Substitutions in a nanobody against a Gemella DUF2513 protein

The binder covers a largely helical surface, rich in acidic and amide side chains, on a DUF2513 domain-containing protein from Gemella. Every statement about binding here is inferred from predicted structures, and nothing has been measured.

Target sequence: MKLNFDLIRELLLECESKSNDSKLSQSEIDVFIRNNDYSLEEVAYHIQRLLEAGFVKGKVEILNGLIVIYRISCITWDGHHFLDTIRSEKVWDTAKKVSKELGIRSLSAFFQIATTTASQMITNYL

Starting nanobody (VHH): DVQLQASGGGSVQAGGSLRLSCVASQNIADLYHLGWYRQVPGSQRERVALIRDGEVTPAGSVEGRFTISRDNAKNSIYLQMNNLKPEDSAVYYCRALRGYIYWGQGTQVTVSS

Predicted complex (target, then binder):
Amino acid sequence: MKLNFDLIRELLLECESKSNDSKLSQSEIDVFIRNNDYSLEEVAYHIQRLLEAGFVKGKVEILNGLIVIYRISCITWDGHHFLDTIRSEKVWDTAKKVSKELGIRSLSAFFQIATTTASQMITNYL
Amino acid sequence: DVQLQASGGGSVQAGGSLRLSCVASQNIADLYHLGWYRQVPGSQRERVALIRDGEVTPAGSVEGRFTISRDNAKNSIYLQMNNLKPEDSAVYYCRALRGYIYWGQGTQVTVSS
């Protein structure tokens, strides 16, 4: 399954929009799936990528081929830094374009591209 | 910050039509995510129709009766609601994603039998 960067950003924004704890329960993730026309398999895959990158805390558990637990308990310090870097639509669009052209498939490499993009835009304002 | 102002709600008989409008305080041409949602008391907000990166995704529950559109020159999105049913009665919200998630104030739609 390919990494969908739009889904990553949508999940983080959804977490951030929840009160002060940035938590998405299993039932809230089910609503997110329905409202955005994703599959559970797709969303669980992306939560696992966020966990591996250290951008969120939470859990995905698969028993007998079934996804039985899926939740995000918070956005981490690194996750907040990632979200803030990609919050600009200009940074976001540029990072997605460069990542597609270079065949980038990991969040850490995407974050490096986004960080470079943001730095170049800041230099242009100065 | 994006400010969203929703309007066009009201009371209508079943089978009637309404057109909702949502005016954004900023240019919407670059927005990734624009949509209409609805909520009845005691329930979570549900998608009615969504424009995501140019692709329209209506909810199955509206069964093709509602059409989302946008007019970038007026910084507006619209929801044309046809063949309204009593179960469409709800508060309707517009939503935009521009670095954050923004919600408009709701507009009430009431459909009487």
């Amino acid at each position: 399954m390919k990494l969908n960067f739009d889904l990553i950003r949508e999940l983080l924004l959804e977490c951030e929009s929840k009160s002060n704890d940035s938590k998405l329960s299993q039932s809230e993730i089910d609503v997110f799936i329905r409202n955005n026309d994703y599959s559970l398999e797709e969303v669980a895959y992306h939560i696992q990528r966020l966990l591996e990158a250290g951008f969120v805390k939470g859990k995905v558990e698969i028993l007998n081929g079934l996804i039985v637990i899926y939740r995000i308990s918070c956005i981490t310090w690194d996750g907040h830094h990632f979200l803030d870097t990609i919050r600009s639509e200009k940074v976001w669009d540029t990072a997605k374009k460069v990542s597609k052209e270079l065949g980038i498939r990991s969040l850490s490499a995407f974050f490096q591209i986004a960080t470079t993009t943001a730095s170049q835009m800041i230099t242009n304002y100065l | 910050d994006v400010q969203l102002q929703a309007s066009g709600g009201g009371s209508v008989q079943a089978g009637g039509s309404l057109r909702l409008s949502c005016v954004a305080s900023q240019n919407i041409a670059d927005l990734y995510h624009l949509g209409w949602y609805r909520q009845v008391p005691g329930s979570q907000r549900e998608r009615v129709a969504l424009i995501r990166d140019g692709e329209v995704t209506p909810a199955g529950s509206v069964e093709g009766r509602f059409t989302i559109s946008r007019d970038n020159a007026k910084n507006s999105i619209y929801l044309q609601m046809n063949n309204l049913k009593p179960e469409d009665s709800a508060v309707y919200y517009c939503r935009a994603l521009r670095g954050y998630i923004y919600w408009g104030q709701g507009t009430q739609v009431t459909v009487s039998s």

Numbering is sequential along each chain, not by an antibody scheme, and residues belong to the binder unless assigned to the target. Each trial is compared with the parent sequence, the best design up to that point.

Trial 1. Leu31, in CDR1, has no steady contact with the target. Is the target predicted to be bound less tightly after Leu31Val?

Result: No, much more tightly, and Val31 enters the parent sequence. Valine makes no steady contact either. Elsewhere, His33 and Leu50 settle against target Glu10 and Asn36 respectively, and Tyr37 hydrogen-bonds to the target Asn35 backbone, while Arg52 loses its salt bridge with target Glu10. The benefit is probably indirect, perhaps through loop shape.

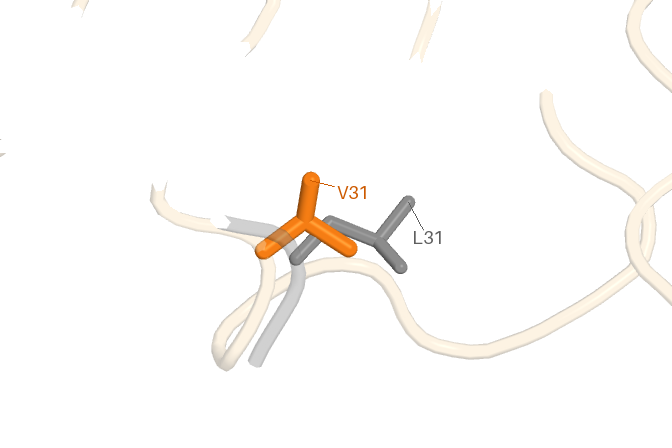
Leu31Val, with the old side chain gray and the new one orange; target residues, blue in the close-ups, are too distant to appear here. These views use one predicted model apiece and draw its polar contacts as dashes; the text counts only contacts that most of the models share.

Trial 2. Arg52, in CDR2, hydrogen-bonds to the backbone of target Asn36 and rests on target Tyr38. Does Arg52Tyr leave the predicted affinity intact?

Result: No, it drops sharply, and no reliable binding arrangement emerges. A rigid, neutral ring probably cannot replace arginine's reach and charge on this acidic surface.

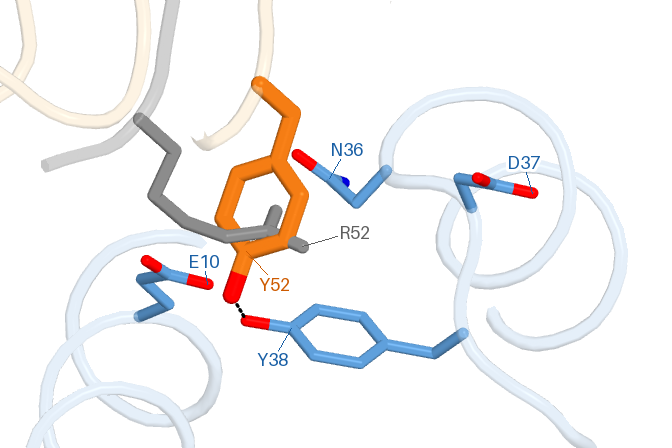
Arg52Tyr with target Glu10, Asn36, Asp37 and Tyr38.

Trial 3. Asp30, in CDR1, only grazes target Glu89. What is the predicted consequence of Asp30Ser for target engagement?

Result: Probably weaker engagement. Serine has no steady contact, and His33 leaves target Glu10, although Arg47 gains contact with target Asp37. These shifts do not clearly explain the loss.

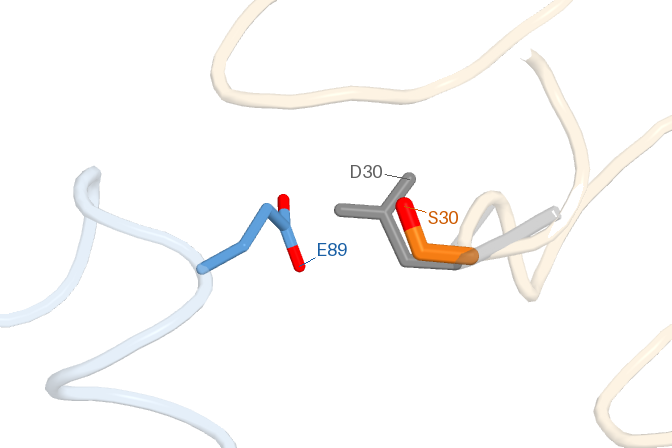
Asp30Ser with target Glu89.

Trial 4. Ile101, in CDR3, lies against target Leu13. Is predicted binding lower or higher after Ile101Tyr?

Result: Much lower. Tyrosine still meets the leucine, but Arg95 loses its salt bridge with target Glu14, Tyr32 leaves target Asp6, and Tyr100 leaves target Glu16. The larger ring probably displaces its neighbours from the target.

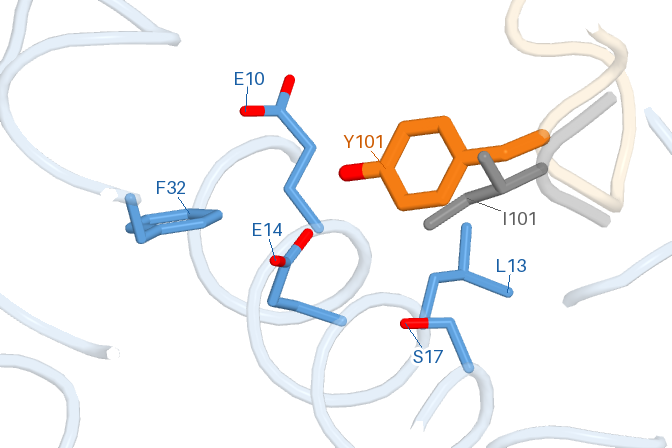
Ile101Tyr with target Glu10, Leu13, Glu14, Ser17 and Phe32.

Trial 5. Arg98, in CDR3, rests against target Glu89. Does Arg98Phe affect modelled binding?

Result: It doesn't appear to, and the parent sequence keeps arginine. Phenylalanine merely brushes the glutamate, which suggests that neither close contact nor positive charge contributes much here.

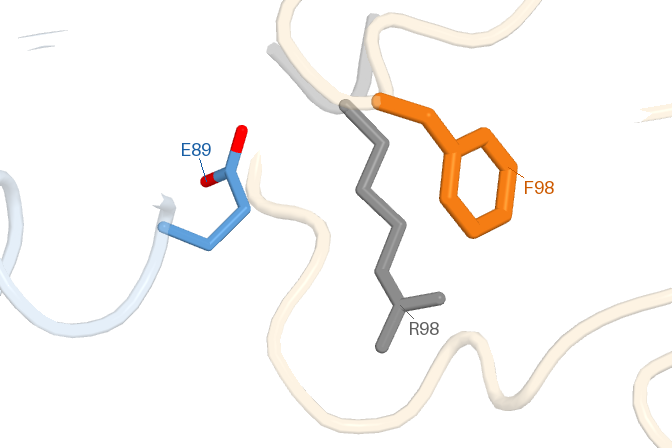
Arg98Phe with target Glu89.

Trial 6. Gly99, in CDR3, makes backbone hydrogen bonds to target Arg87 and Glu89. Does Gly99Val reduce the predicted affinity?

Result: Yes, it seems to fall steeply, and the binder cannot be placed with confidence. Valine branches right beside the backbone, so it may crowd this close approach or strain the loop.

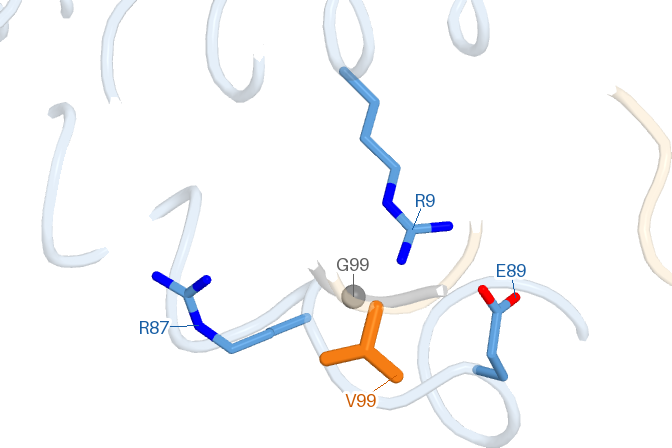
Gly99Val with target Arg9, Arg87 and Glu89.

Trial 7. Tyr32, in CDR1, touches target Asp6 and hydrogen-bonds to target Glu10. Arg95, in CDR3, forms a salt bridge with target Glu14 and a hydrogen bond with target Asn36, while Gly99 makes its backbone bonds. Is the target predicted to be bound less tightly after Tyr32Arg, Arg95Tyr and Gly99Ser together?

Result: Yes, far less tightly, with no dependable model of the complex. Three contact points change at once, so no single substitution can be blamed.

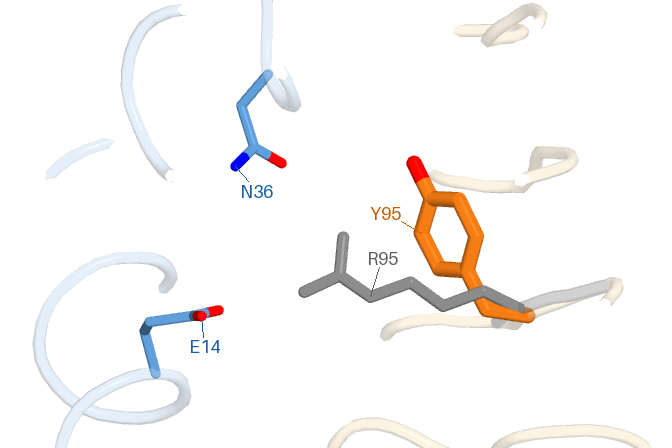
Arg95Tyr with target Glu14 and Asn36, the variant overlaid on the parent's pose.

Trial 8. The backbone of Gly99 bonds to target Arg87 and Glu89. Does Gly99Phe leave the computed affinity intact?

Result: No, it drops heavily, and the binder's position becomes uncertain. As with valine, a bulky hydrophobic group probably fits poorly where the backbone comes so near the target.

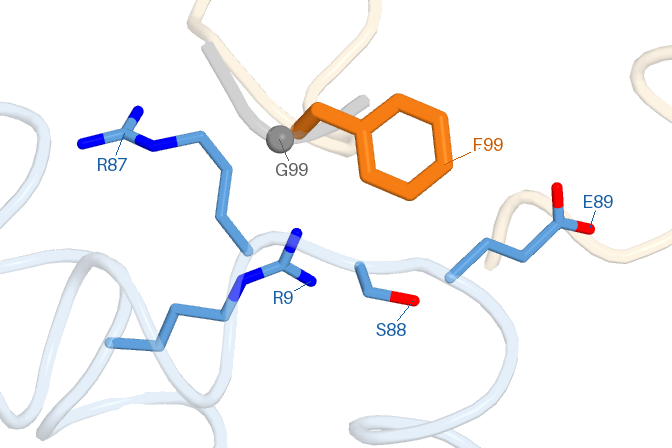
Gly99Phe with target Arg9, Arg87, Ser88 and Glu89.

Trial 9. Tyr100, in CDR3, lies against target Glu16 and Arg87 and hydrogen-bonds to the latter. Arg95 and Gly99 make the bonds already described. What is the predicted consequence of combining Arg95Val, Gly99Lys and Tyr100Arg?

Result: Probably much weaker engagement, with no reliable placement. Two new positive charges near target Arg87 could be unfavorable, as could losing the bonds of Arg95, but the effects cannot be separated.

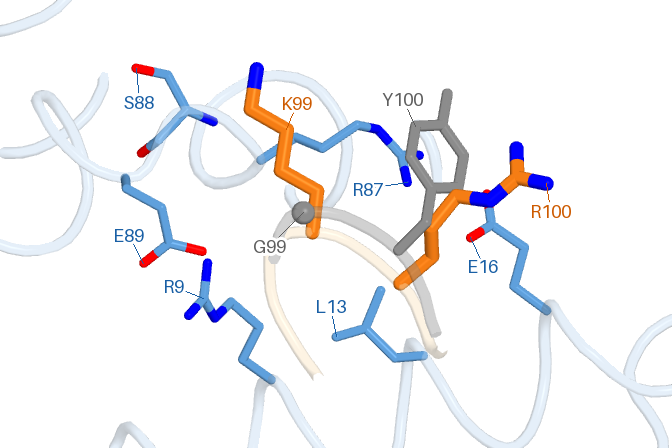
Gly99Lys and Tyr100Arg with target Arg9, Leu13, Glu16, Arg87 and Glu89, the variant overlaid on the parent's pose.

Trial 10. The ring of Tyr100 spans target Glu16 and Arg87. Is predicted binding lower or higher after Tyr100Val alone?

Result: Far lower, and no convincing complex forms in the model. Valine is probably too short to cover both side chains, and it lacks a group for hydrogen bonding.

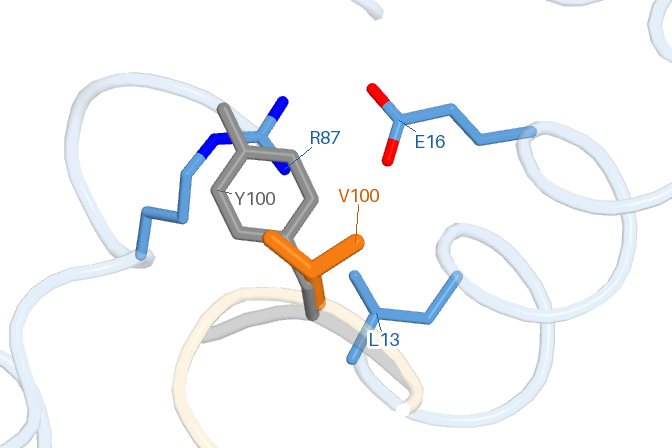
Tyr100Val with target Leu13, Glu16 and Arg87.

Trial 11. Thr57, in CDR2, sits against target Asp37 in a loop. Does Thr57Phe affect modelled binding?

Result: It seems to: binding improves greatly, and Phe57 joins the parent sequence. The ring meets the same aspartate and may cover more of the loop. The gain comes even though Tyr37 and Arg95 lose their hydrogen bonds to target Asn35 and Asn36 respectively.

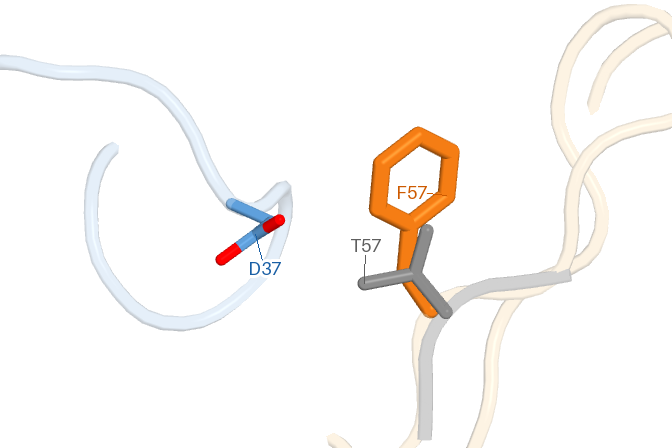
Thr57Phe with target Asp37.

Trial 12. In the new parent sequence, Tyr100 still rests on target Glu16 and Arg87. Does Tyr100Gln reduce the predicted affinity?

Result: Yes, it seems to decrease. Glutamine only skims target Leu13 and Arg87. A flexible polar chain apparently cannot stand in for the broad face of the ring.

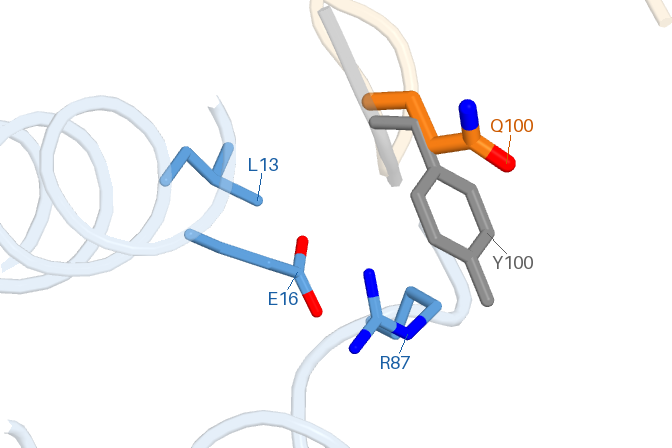
Tyr100Gln with target Leu13, Glu16 and Arg87.

Trial 13. Tyr32 contacts target Asp6 and Glu10, with a hydrogen bond to Glu10. Is the target predicted to be bound less tightly after Tyr32Arg alone?

Result: Yes, less tightly. Arginine reaches instead to target Asp93, forming a salt bridge but coming close to the positive target Lys96, and His33 loses its hydrogen bond to target Asn36. Repulsion and disturbance of the neighbouring residue may outweigh the new bridge.

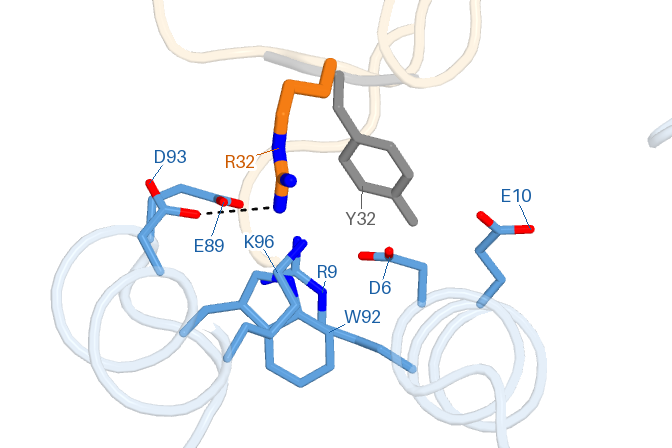
Tyr32Arg with target Asp6, Arg9, Glu10, Asp93 and Lys96.

Trial 14. Asp30 grazes target Glu89, Gly99 bonds to target Arg87 and Glu89, and Tyr100 covers target Glu16 and Arg87. Do Asp30Tyr, Gly99His and Tyr100Ser together leave the predicted affinity intact?

Result: No, it drops markedly. Tyr30 still only grazes the glutamate, His99 rests on target Arg87 and keeps the backbone bond to that residue alone, and Ser100 just brushes target Leu13. Losing the ring at 100 plausibly contributes, though this trial does not isolate it.

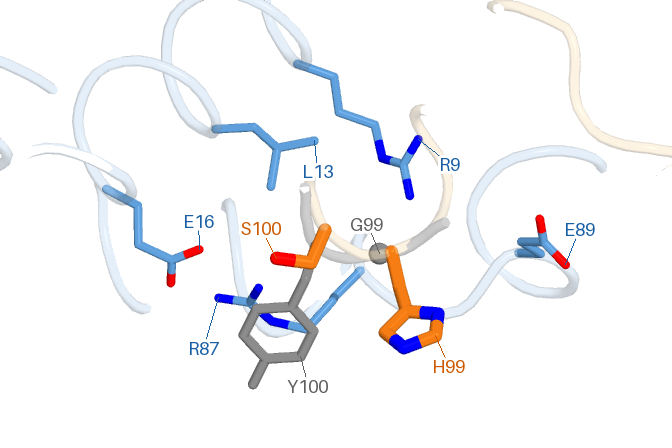
Gly99His and Tyr100Ser with target Arg9, Leu13, Glu16, Arg87 and Glu89.

Trial 15. Arg95 forms a salt bridge with target Glu14. What is the predicted consequence of Arg95Asp for target engagement?

Result: Probably much weaker engagement, with no trustworthy binding arrangement. A short, negative side chain facing an acidic helix is likely to replace attraction with repulsion.

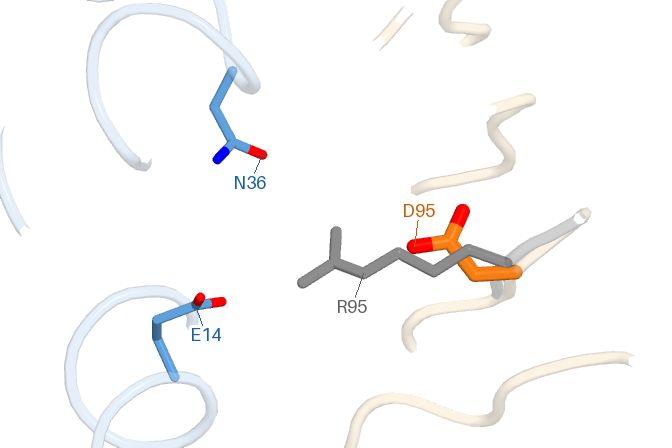
Arg95Asp with target Glu14 and Asn36, the variant overlaid on the parent's pose.

Trial 16. His33, in CDR1, touches target Glu10 and hydrogen-bonds to target Asn36. In CDR3, Leu97 lies on target Leu13, and Gly99 makes its backbone bonds. Is predicted binding lower or higher after His33Asn, Leu97Ile and Gly99Ser together?

Result: Higher, and all three enter the parent sequence. Asn33 hydrogen-bonds to target Glu10, and Ile97 rests against that same residue. Ser99 keeps both backbone bonds and also leans on target Arg87, so a small side chain appears to fit here. Arg95 trades its salt bridge for a hydrogen bond to target Asn36. The credit cannot be divided among the three.

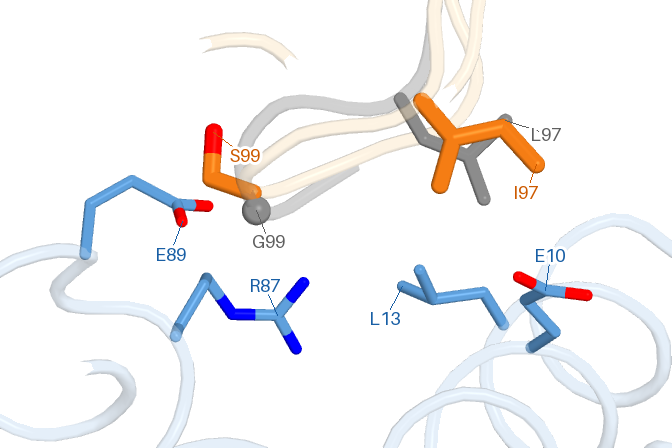
Gly99Ser and Leu97Ile with target Glu10, Leu13, Arg87 and Glu89.

Trial 17. Arg95 now hydrogen-bonds to target Asn36. Does Arg95Asn affect modelled binding?

Result: It seems to: binding weakens greatly. Asparagine makes no steady contact, and the binder docks differently. Even without its salt bridge, arginine's length and charge probably help position the binder.

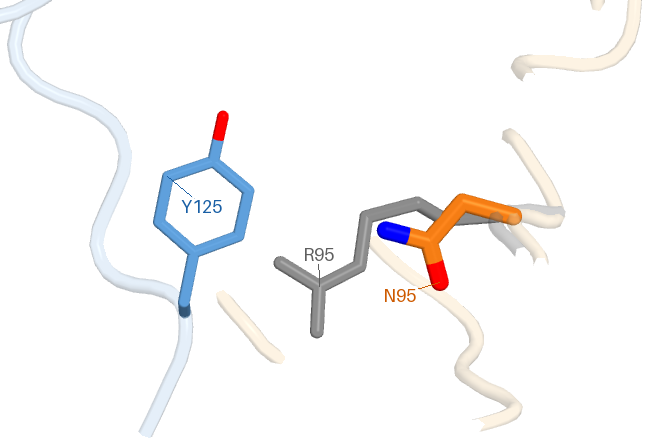
Arg95Asn with target Tyr125, the parent binder overlaid on the new pose.

Trial 18. Tyr100 continues to lie against target Glu16 and Arg87. Does Tyr100Val reduce the predicted affinity of this parent sequence?

Result: Yes, it seems to decrease, though less severely than in trial 10. Valine makes only glancing contact with target Leu13 and Arg87, and Ser99 loses its backbone bond to that arginine. The ring may therefore also steady its neighbour.

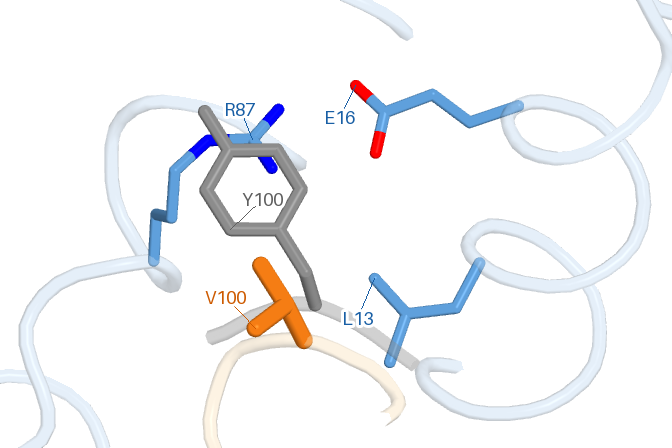
Tyr100Val with target Leu13, Glu16 and Arg87.

Trial 19. Tyr32 still touches target Asp6 and hydrogen-bonds to target Glu10. Is the target predicted to be bound less tightly after Tyr32Asp?

Result: No, about equally tightly, and the parent sequence keeps tyrosine. Aspartate has no steady contact, while Arg98 gains a backbone hydrogen bond to target Arg9. The tyrosine's contacts seem dispensable in this parent, so the earlier cost of arginine may reflect what it introduced.

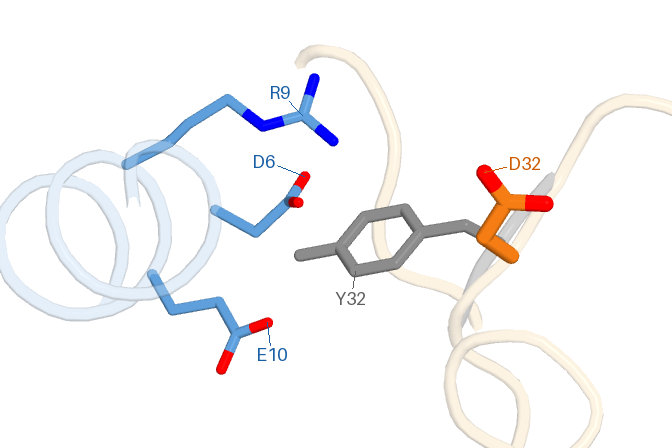
Tyr32Asp with target Asp6, Arg9 and Glu10.

The best design overall comes from trial 16 and carries Leu31Val, His33Asn, Thr57Phe, Leu97Ile and Gly99Ser. It is predicted to bind far better than the starting nanobody, and its interface is modelled with confidence.

Final sequence: DVQLQASGGGSVQAGGSLRLSCVASQNIADVYNLGWYRQVPGSQRERVALIRDGEVFPAGSVEGRFTISRDNAKNSIYLQMNNLKPEDSAVYYCRAIRSYIYWGQGTQVTVSS

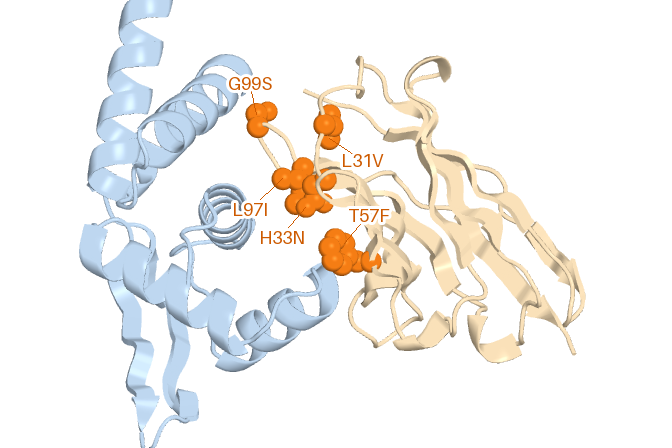
The final complex, with the target pale blue, the binder pale orange and the side chains that differ from the start as orange spheres.

What does this target want from a binder? In CDR3, the predictions favor arginine at 95, within reach of target Glu14 and Asn36, tyrosine at 100 across target Glu16 and Arg87, and a compact hydrophobic isoleucine at 101 on target Leu13. They favor glycine or serine at 99, whose backbone bonds to target Arg87 and Glu89. Asn33 and Ile97 suit target Glu10, although they are tested only together with Ser99.

Around the target's stretch from Arg34 to Tyr38, the predictions favor arginine at 52 and a phenylalanine ring at 57. Framework residues Tyr37, Arg45 and Arg47 also hydrogen-bond to this stretch, but are never varied. Valine at 31 and aspartate at 30 are preferred despite little direct contact, while 98 tolerates phenylalanine and 32 tolerates aspartate.

The predictions argue against bulk at 99, a large ring at 101, arginine at 32, replacing the arginines at 52 and 95, and giving up the ring at 100.